Designing a minibinder for a Moritella chromosome segregation ATPase

Target sequence: MTIIEIERIFLDFSNQLELLKEKYPNPEMVQHINNLMTDTQIIKLKVMRLDSVQEQDKLDLSCSVSNHIAKLQKQITALKQSFEVITFEA

Starting binder: MTEAEEENRILRINLRYILEVFEKRAKKAGGERRRRLEEYIRVIKEALASDDPVKEFGRLLRELVKKSPQFRQMLKFLENNFSVPN

Modelled complex:
Amino acid sequence: MTIIEIERIFLDFSNQLELLKEKYPNPEMVQHINNLMTDTQIIKLKVMRLDSVQEQDKLDLSCSVSNHIAKLQKQITALKQSFEVITFEA
Amino acid sequence: MTEAEEENRILRINLRYILEVFEKRAKKAGGERRRRLEEYIRVIKEALASDDPVKEFGRLLRELVKKSPQFRQMLKFLENNFSVPN
């Protein structure tokens, strides 16, 4: 996965999170979404380090990035589906 | 923190928000809509009181769906996003 592809993924995550923040006006949910936006930035910083770490550490860092992306996607999906549940039971 | 502990924390955040919304709607609702909302509220509160809300909410929703298929959407939300024990 290239740096450009990863940057596109995180732009997409950031855009989805901004839209979700508009839909969830309560402070606890807004704080949760802000924490996820911080996670997006942390992942970007990890990706930027991939070229600067020693070869023996690249696999561990790459696995950490992949795991973090998967967890973040899962949490974004949960937020979207929470909104769908609330809308369905309207 | 374990994966299970993290999932339980995330579910509590989602359930507190859903609870707040459903409690407000139940105050304005009547009839069958109010009874349905009150059943969601009861089950959500029981899950939030548990040490393992993923497990407890799953158990309660699976029993509830047997009697009332309209609750299936909430069970799908849980099963799609959390590792619910069988």

All structures here are computed, and every statement about binding comes from a prediction rather than a measurement.

The binder's I13, in helix 1, rests against the target's E28, M29 and H32. How does I13W compare with the starting design, our initial running best?

Prediction: Predicted binding is weaker. The mutant has no reliable modelled pose, so its contacts are unknown, but tryptophan may be too bulky here.

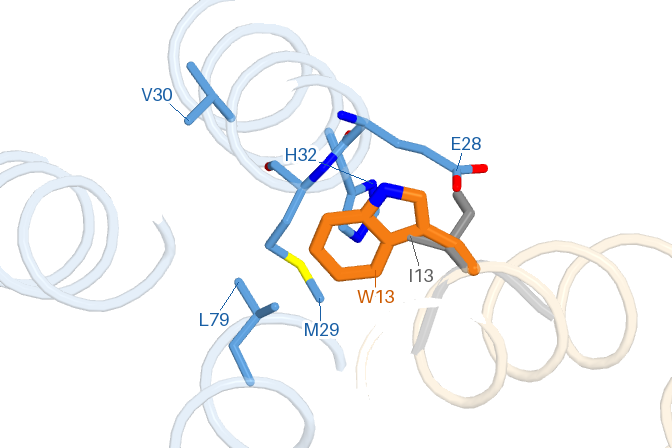
I13W laid onto the earlier design's pose, with the old side chain gray, the new one orange and target residues, including E28, M29 and H32, blue. Here and below, any dashes link polar atoms that lie close in one sampled model; the description keeps to bonds found in a majority of the models.

What if I13K puts a positive charge in place of that same isoleucine, near the target's acidic E28?

Prediction: Predicted binding is about the same, and isoleucine stays. Lysine finds no lasting partner, and the binder shifts, losing its R16 salt bridge to target E28 while gaining one from its E3 to target K74. Such gains and losses may cancel.

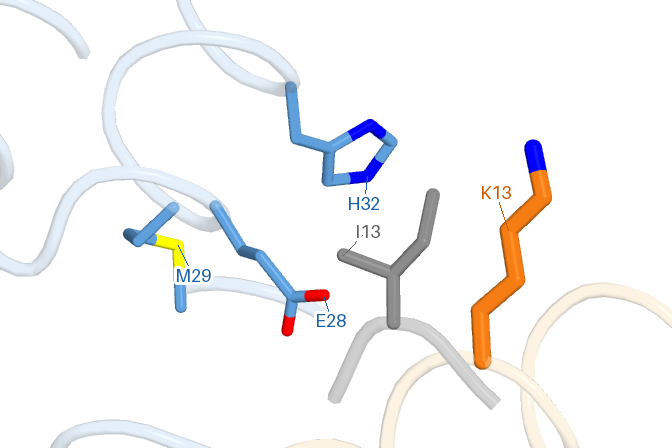
I13K beside target E28, M29 and H32.

In helix 4, binder M74 lies against target V85. What does M74W do?

Prediction: It weakens predicted binding, and no trustworthy pose emerges. A broad, rigid ring may not fit where flexible methionine does.

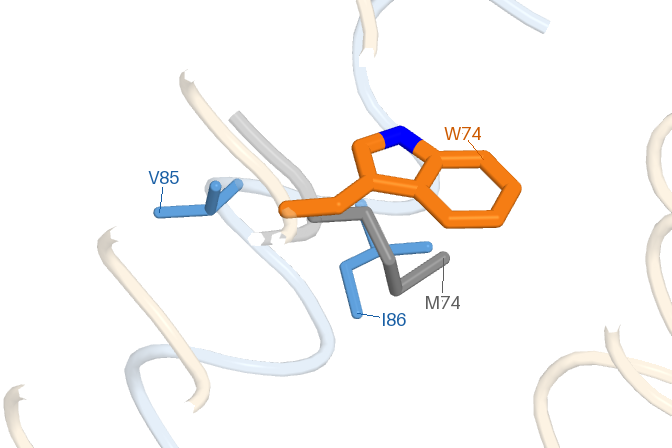
M74W with target V85 and I86.

Binder Y17 in helix 1 touches target Y24, N26, M29 and I86, while binder P69 in helix 4 has no consistent target contact. How does Y17F+P69A fare?

Prediction: Predicted binding is far stronger, and this mutant becomes the running best. F17 keeps target Y24, M29 and I86, and binder I18 now meets target S82 and V85. Removing the hydroxyl may suit this largely nonpolar patch, and alanine may steady helix 4, but neither change is tested alone.

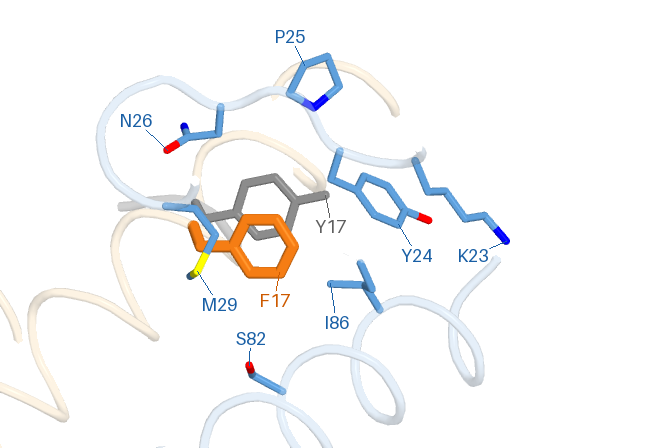
Y17F among target residues including Y24, N26, M29 and I86.

Binder R25, in helix 1, hydrogen-bonds to the backbone of target I86 and E89 and leans on I86 and A90. What follows from R25K?

Prediction: Predicted binding hardly moves, so arginine is retained. Lysine keeps the bond to target I86 and touches target Y24, suggesting that either long, positive hydrogen-bond donor can serve.

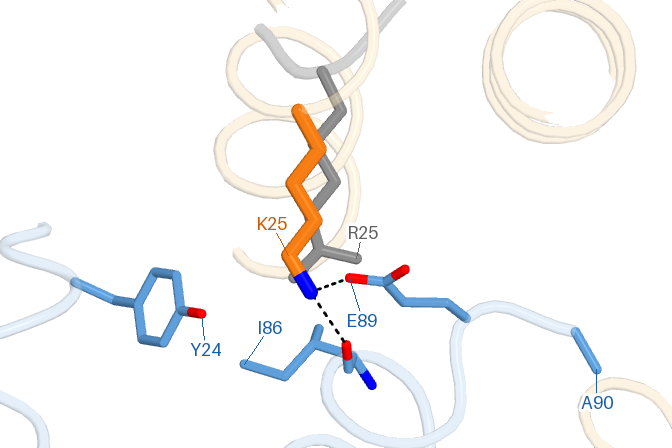
R25K with target Y24, I86, E89 and A90.

Binder V21 in helix 1 sits against target Y24 and I86, and binder M74 now only grazes target V85. What is the effect of V21Y+M74V?

Prediction: Predicted binding is far weaker, with no dependable pose. Tyrosine could crowd a space suited to valine, and valine at 74 could unsettle its helix, but their effects cannot be separated.

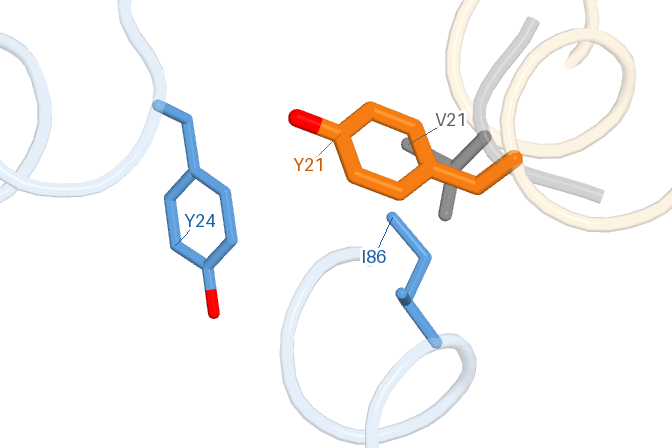
V21Y next to target Y24 and I86.

From helix 4, binder F77 covers target A78, Q81, S82 and V85. How does F77L compare?

Prediction: Predicted binding is similar, and the running best stands. Leucine loses target A78 but reaches the others, so a smaller hydrophobic side chain seems adequate.

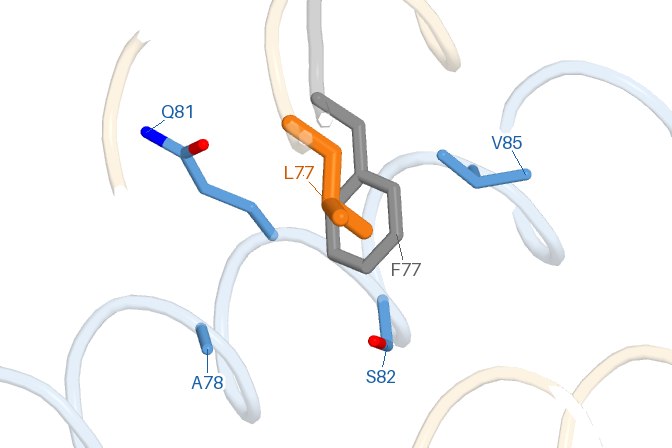
F77L facing target A78, Q81, S82 and V85.

Binder F22, in helix 1, contacts target I86 and E89. What happens with F22V?

Prediction: Modelled binding becomes much weaker. Valine makes no persistent target contact, and binder I18 loses target V85. The short side chain probably cannot span the gap that the ring fills.

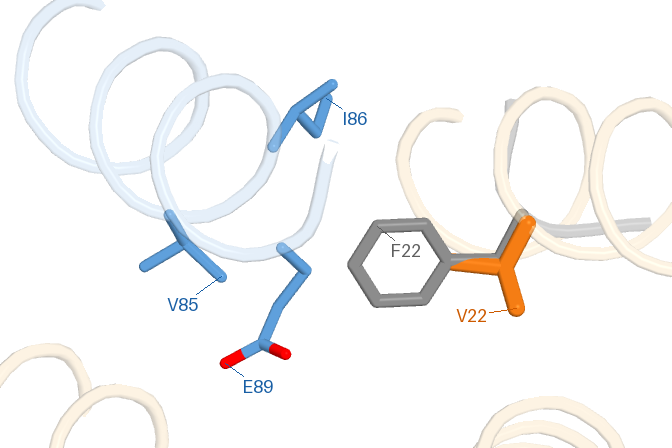
F22V with target V85, I86 and E89.

Back at binder F77, over target A78, Q81, S82 and V85, what does F77W bring?

Prediction: Much weaker predicted binding results. Tryptophan loses target A78, binder N81 loses its hydrogen bond to that residue's backbone, and binder I18 leaves target S82. Since leucine also gives up A78 without penalty, the likelier cause is extra bulk displacing neighbours.

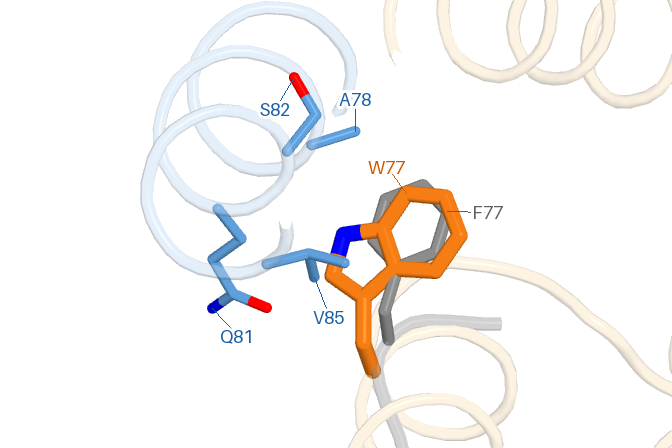
F77W facing target A78, Q81, S82 and V85.

Binder E20, within helix 1, touches and hydrogen-bonds to target N26. How does E20P fare?

Prediction: Predicted binding is far weaker. The link to N26 disappears, as do binder I18's contact with target V85 and binder N81's bond to target A78. Proline lacks a backbone amide hydrogen and probably distorts this interface helix.

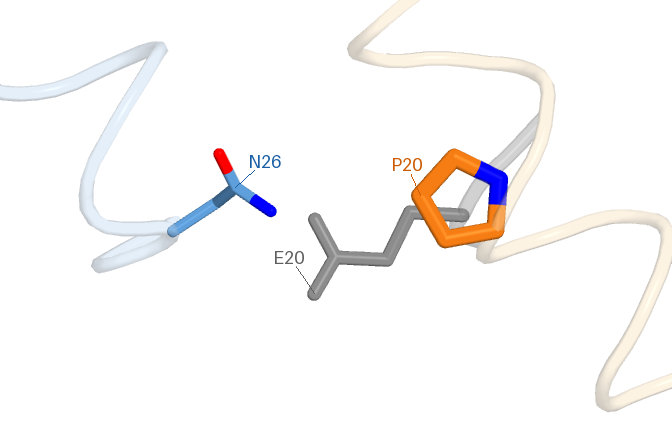
E20P near target N26.

Binder Q73, in helix 4, lies against target F88. What comes of Q73E?

Prediction: Predicted binding is stronger, and the change joins the running best. Glutamate still touches F88. Elsewhere, binder E3 and R25 gain salt bridges to target K74 and E89 respectively, and binder R9 hydrogen-bonds to target Q75. The benefit may be indirect, since the local contact does not explain it.

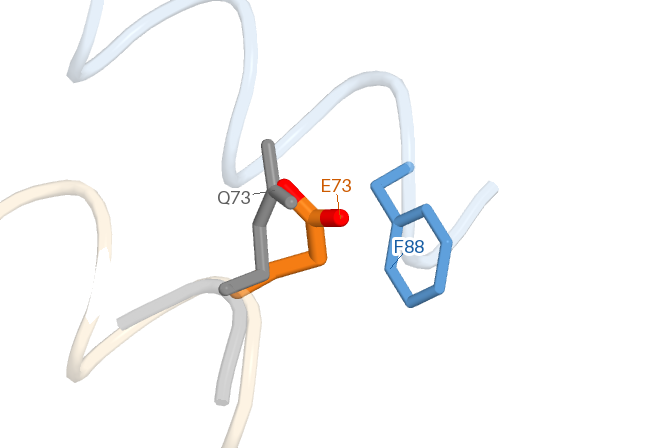
Q73E beside target F88.

Binder N14, in helix 1, touches and hydrogen-bonds to target S82. What does N14H do?

Prediction: It strengthens predicted binding and is carried forward. Histidine keeps the S82 bond and also reaches target M29, A78 and L79, while binder I10 and I13 gain contacts nearby. Its ring appears to fill a nonpolar hollow while still satisfying the serine's hydroxyl.

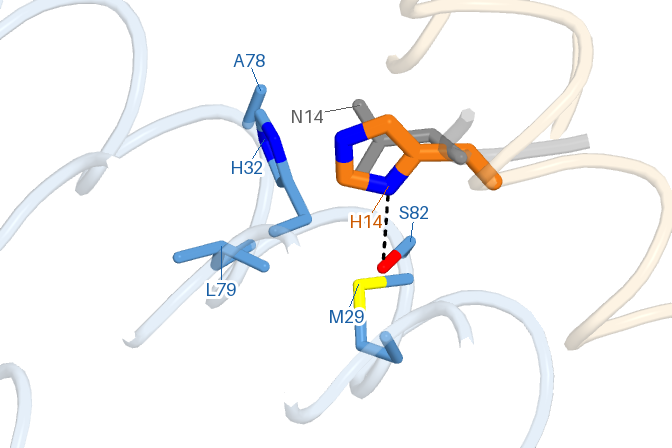
N14H among target M29, H32, A78, L79 and S82.

In helix 2, binder L37 rests on target E89. How does L37Y compare?

Prediction: Predicted binding stays level, and leucine remains. Tyrosine adds a hydrogen bond to E89's backbone, and binder Y40 also bonds to E89, but binder R25 and R33 lose their salt bridges to it. This looks like an even trade.

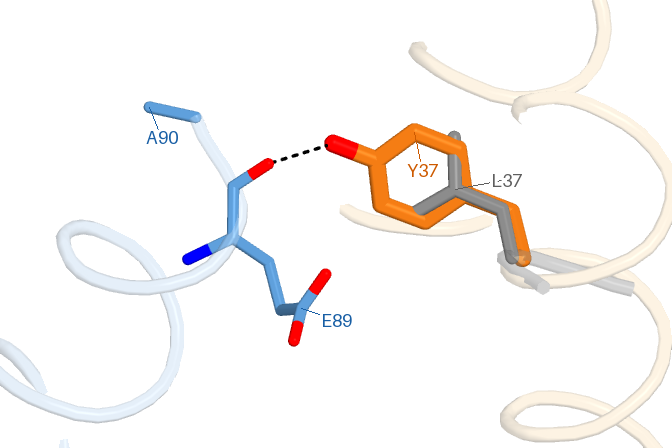
L37Y with target E89 and A90.

Binder R9, in helix 1, now has no stable target partner, and binder L37 still touches target E89. What about R9K+L37Y?

Prediction: There is little difference in predicted binding, and the pair is not adopted. K9 finds no partner either, while around target E89 hydrogen bonds again replace salt bridges, perhaps with no net gain.

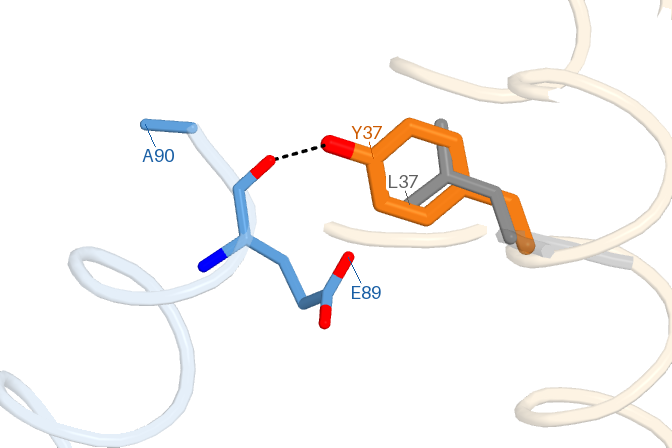
L37Y in the double mutant, with target E89 and A90.

Binder E23, in helix 1, makes no regular contact with the target. What is the effect of E23Q?

Prediction: Predicted binding is essentially unchanged, as is the running best. Binder R36 gains a bond to target E89's backbone, but glutamine itself stays out of the interface, which may be why removing the charge matters little.

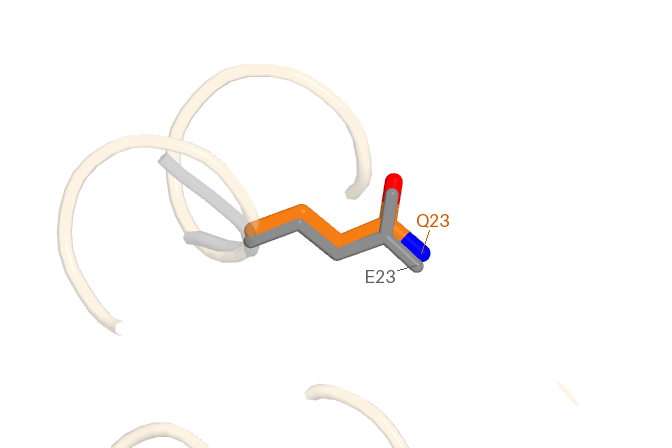
E23Q, with no target residue close enough to draw.

How does R9K fare alone, given that this binder arginine has no lasting target contact?

Prediction: Predicted binding is stronger, making this the running best. Lysine does not engage the target either, and the contacts explain neither the gain nor its absence alongside L37Y.

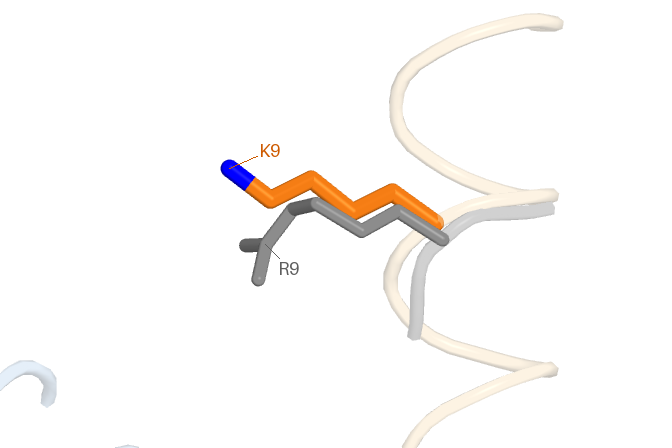
R9K, with no target residue near enough to show.

Binder R25 now touches target I86, bonds to its backbone and forms a salt bridge with target E89. What happens with R25F?

Prediction: This mutant has weaker predicted binding. The ring lies against target I86, E89 and A90 but can make neither polar link, and binder R33 also loses its bridge to E89. Given that lysine was tolerated, the position seems to favor a positive hydrogen-bond donor.

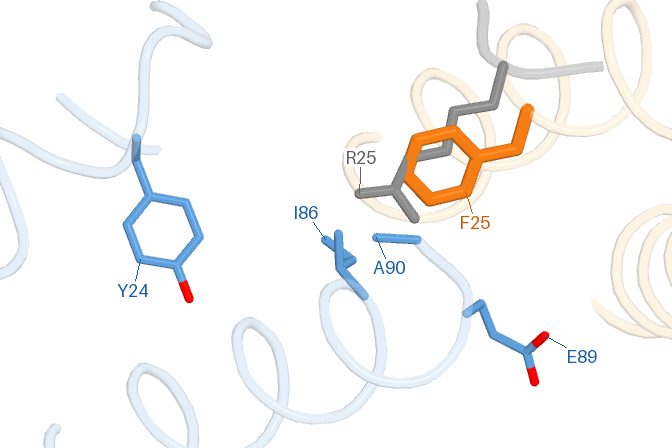
R25F with target Y24, I86, E89 and A90.

Binder E73 touches target V85 and F88 and sits near the like charge of target E84. What does E73L do?

Prediction: Binding is predicted to be weaker, so glutamate stays. Leucine keeps V85 and F88, but target E89 loses its salt bridges with binder R25 and R33 and its contact with binder L37. Those losses may outweigh any relief from charge repulsion.

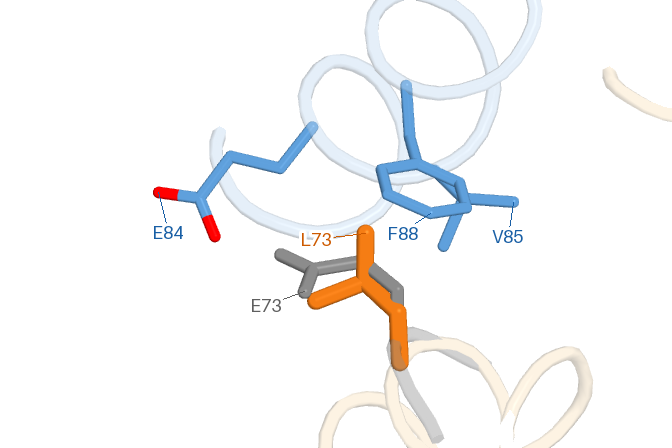
E73L beside target E84, V85 and F88.

The best design overall carries R9K+N14H+Y17F+P69A+Q73E, with a confidently modelled interface and far stronger predicted binding than the start.

Final binder: MTEAEEENKILRIHLRFILEVFEKRAKKAGGERRRRLEEYIRVIKEALASDDPVKEFGRLLRELVKKSAQFREMLKFLENNFSVPN

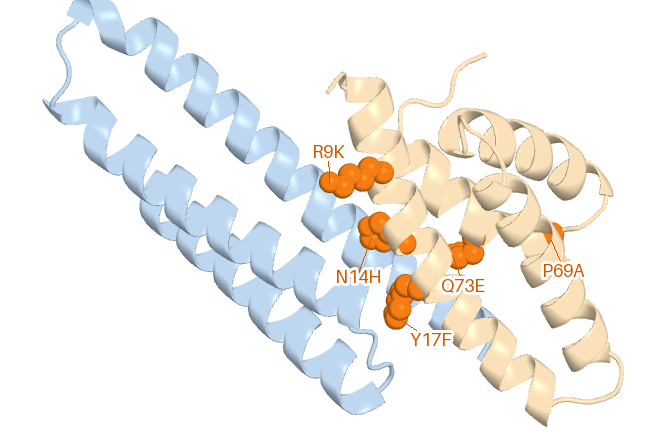
The final complex, with the target pale blue, the binder pale orange and side chains that differ from the start as orange spheres.

The predictions favor a binder whose helix 1 lays closely fitted nonpolar side chains, F17, I18, V21 and F22, across the target surface formed by Y24, M29, V85 and I86. At binder position 14 they favor histidine, which combines packing with a hydrogen bond to target S82. On binder helix 4, position 77 suits phenylalanine or leucine, and position 73 prefers glutamate to glutamine or leucine. Binder position 25 suits arginine or lysine, bonding to target I86's backbone, while the binder's R25, R33 and R36 pair with target E89. Binder K9 is favored for unclear reasons, and A69 is supported only together with F17.

In the binder, the predictions argue against tryptophan at 13, 74 or 77, shrinking F22 to valine, proline at 20, phenylalanine at 25, and V21Y+M74V. They favor filling the available space without crowding it, while preserving the helices and the polar links around the nonpolar patch.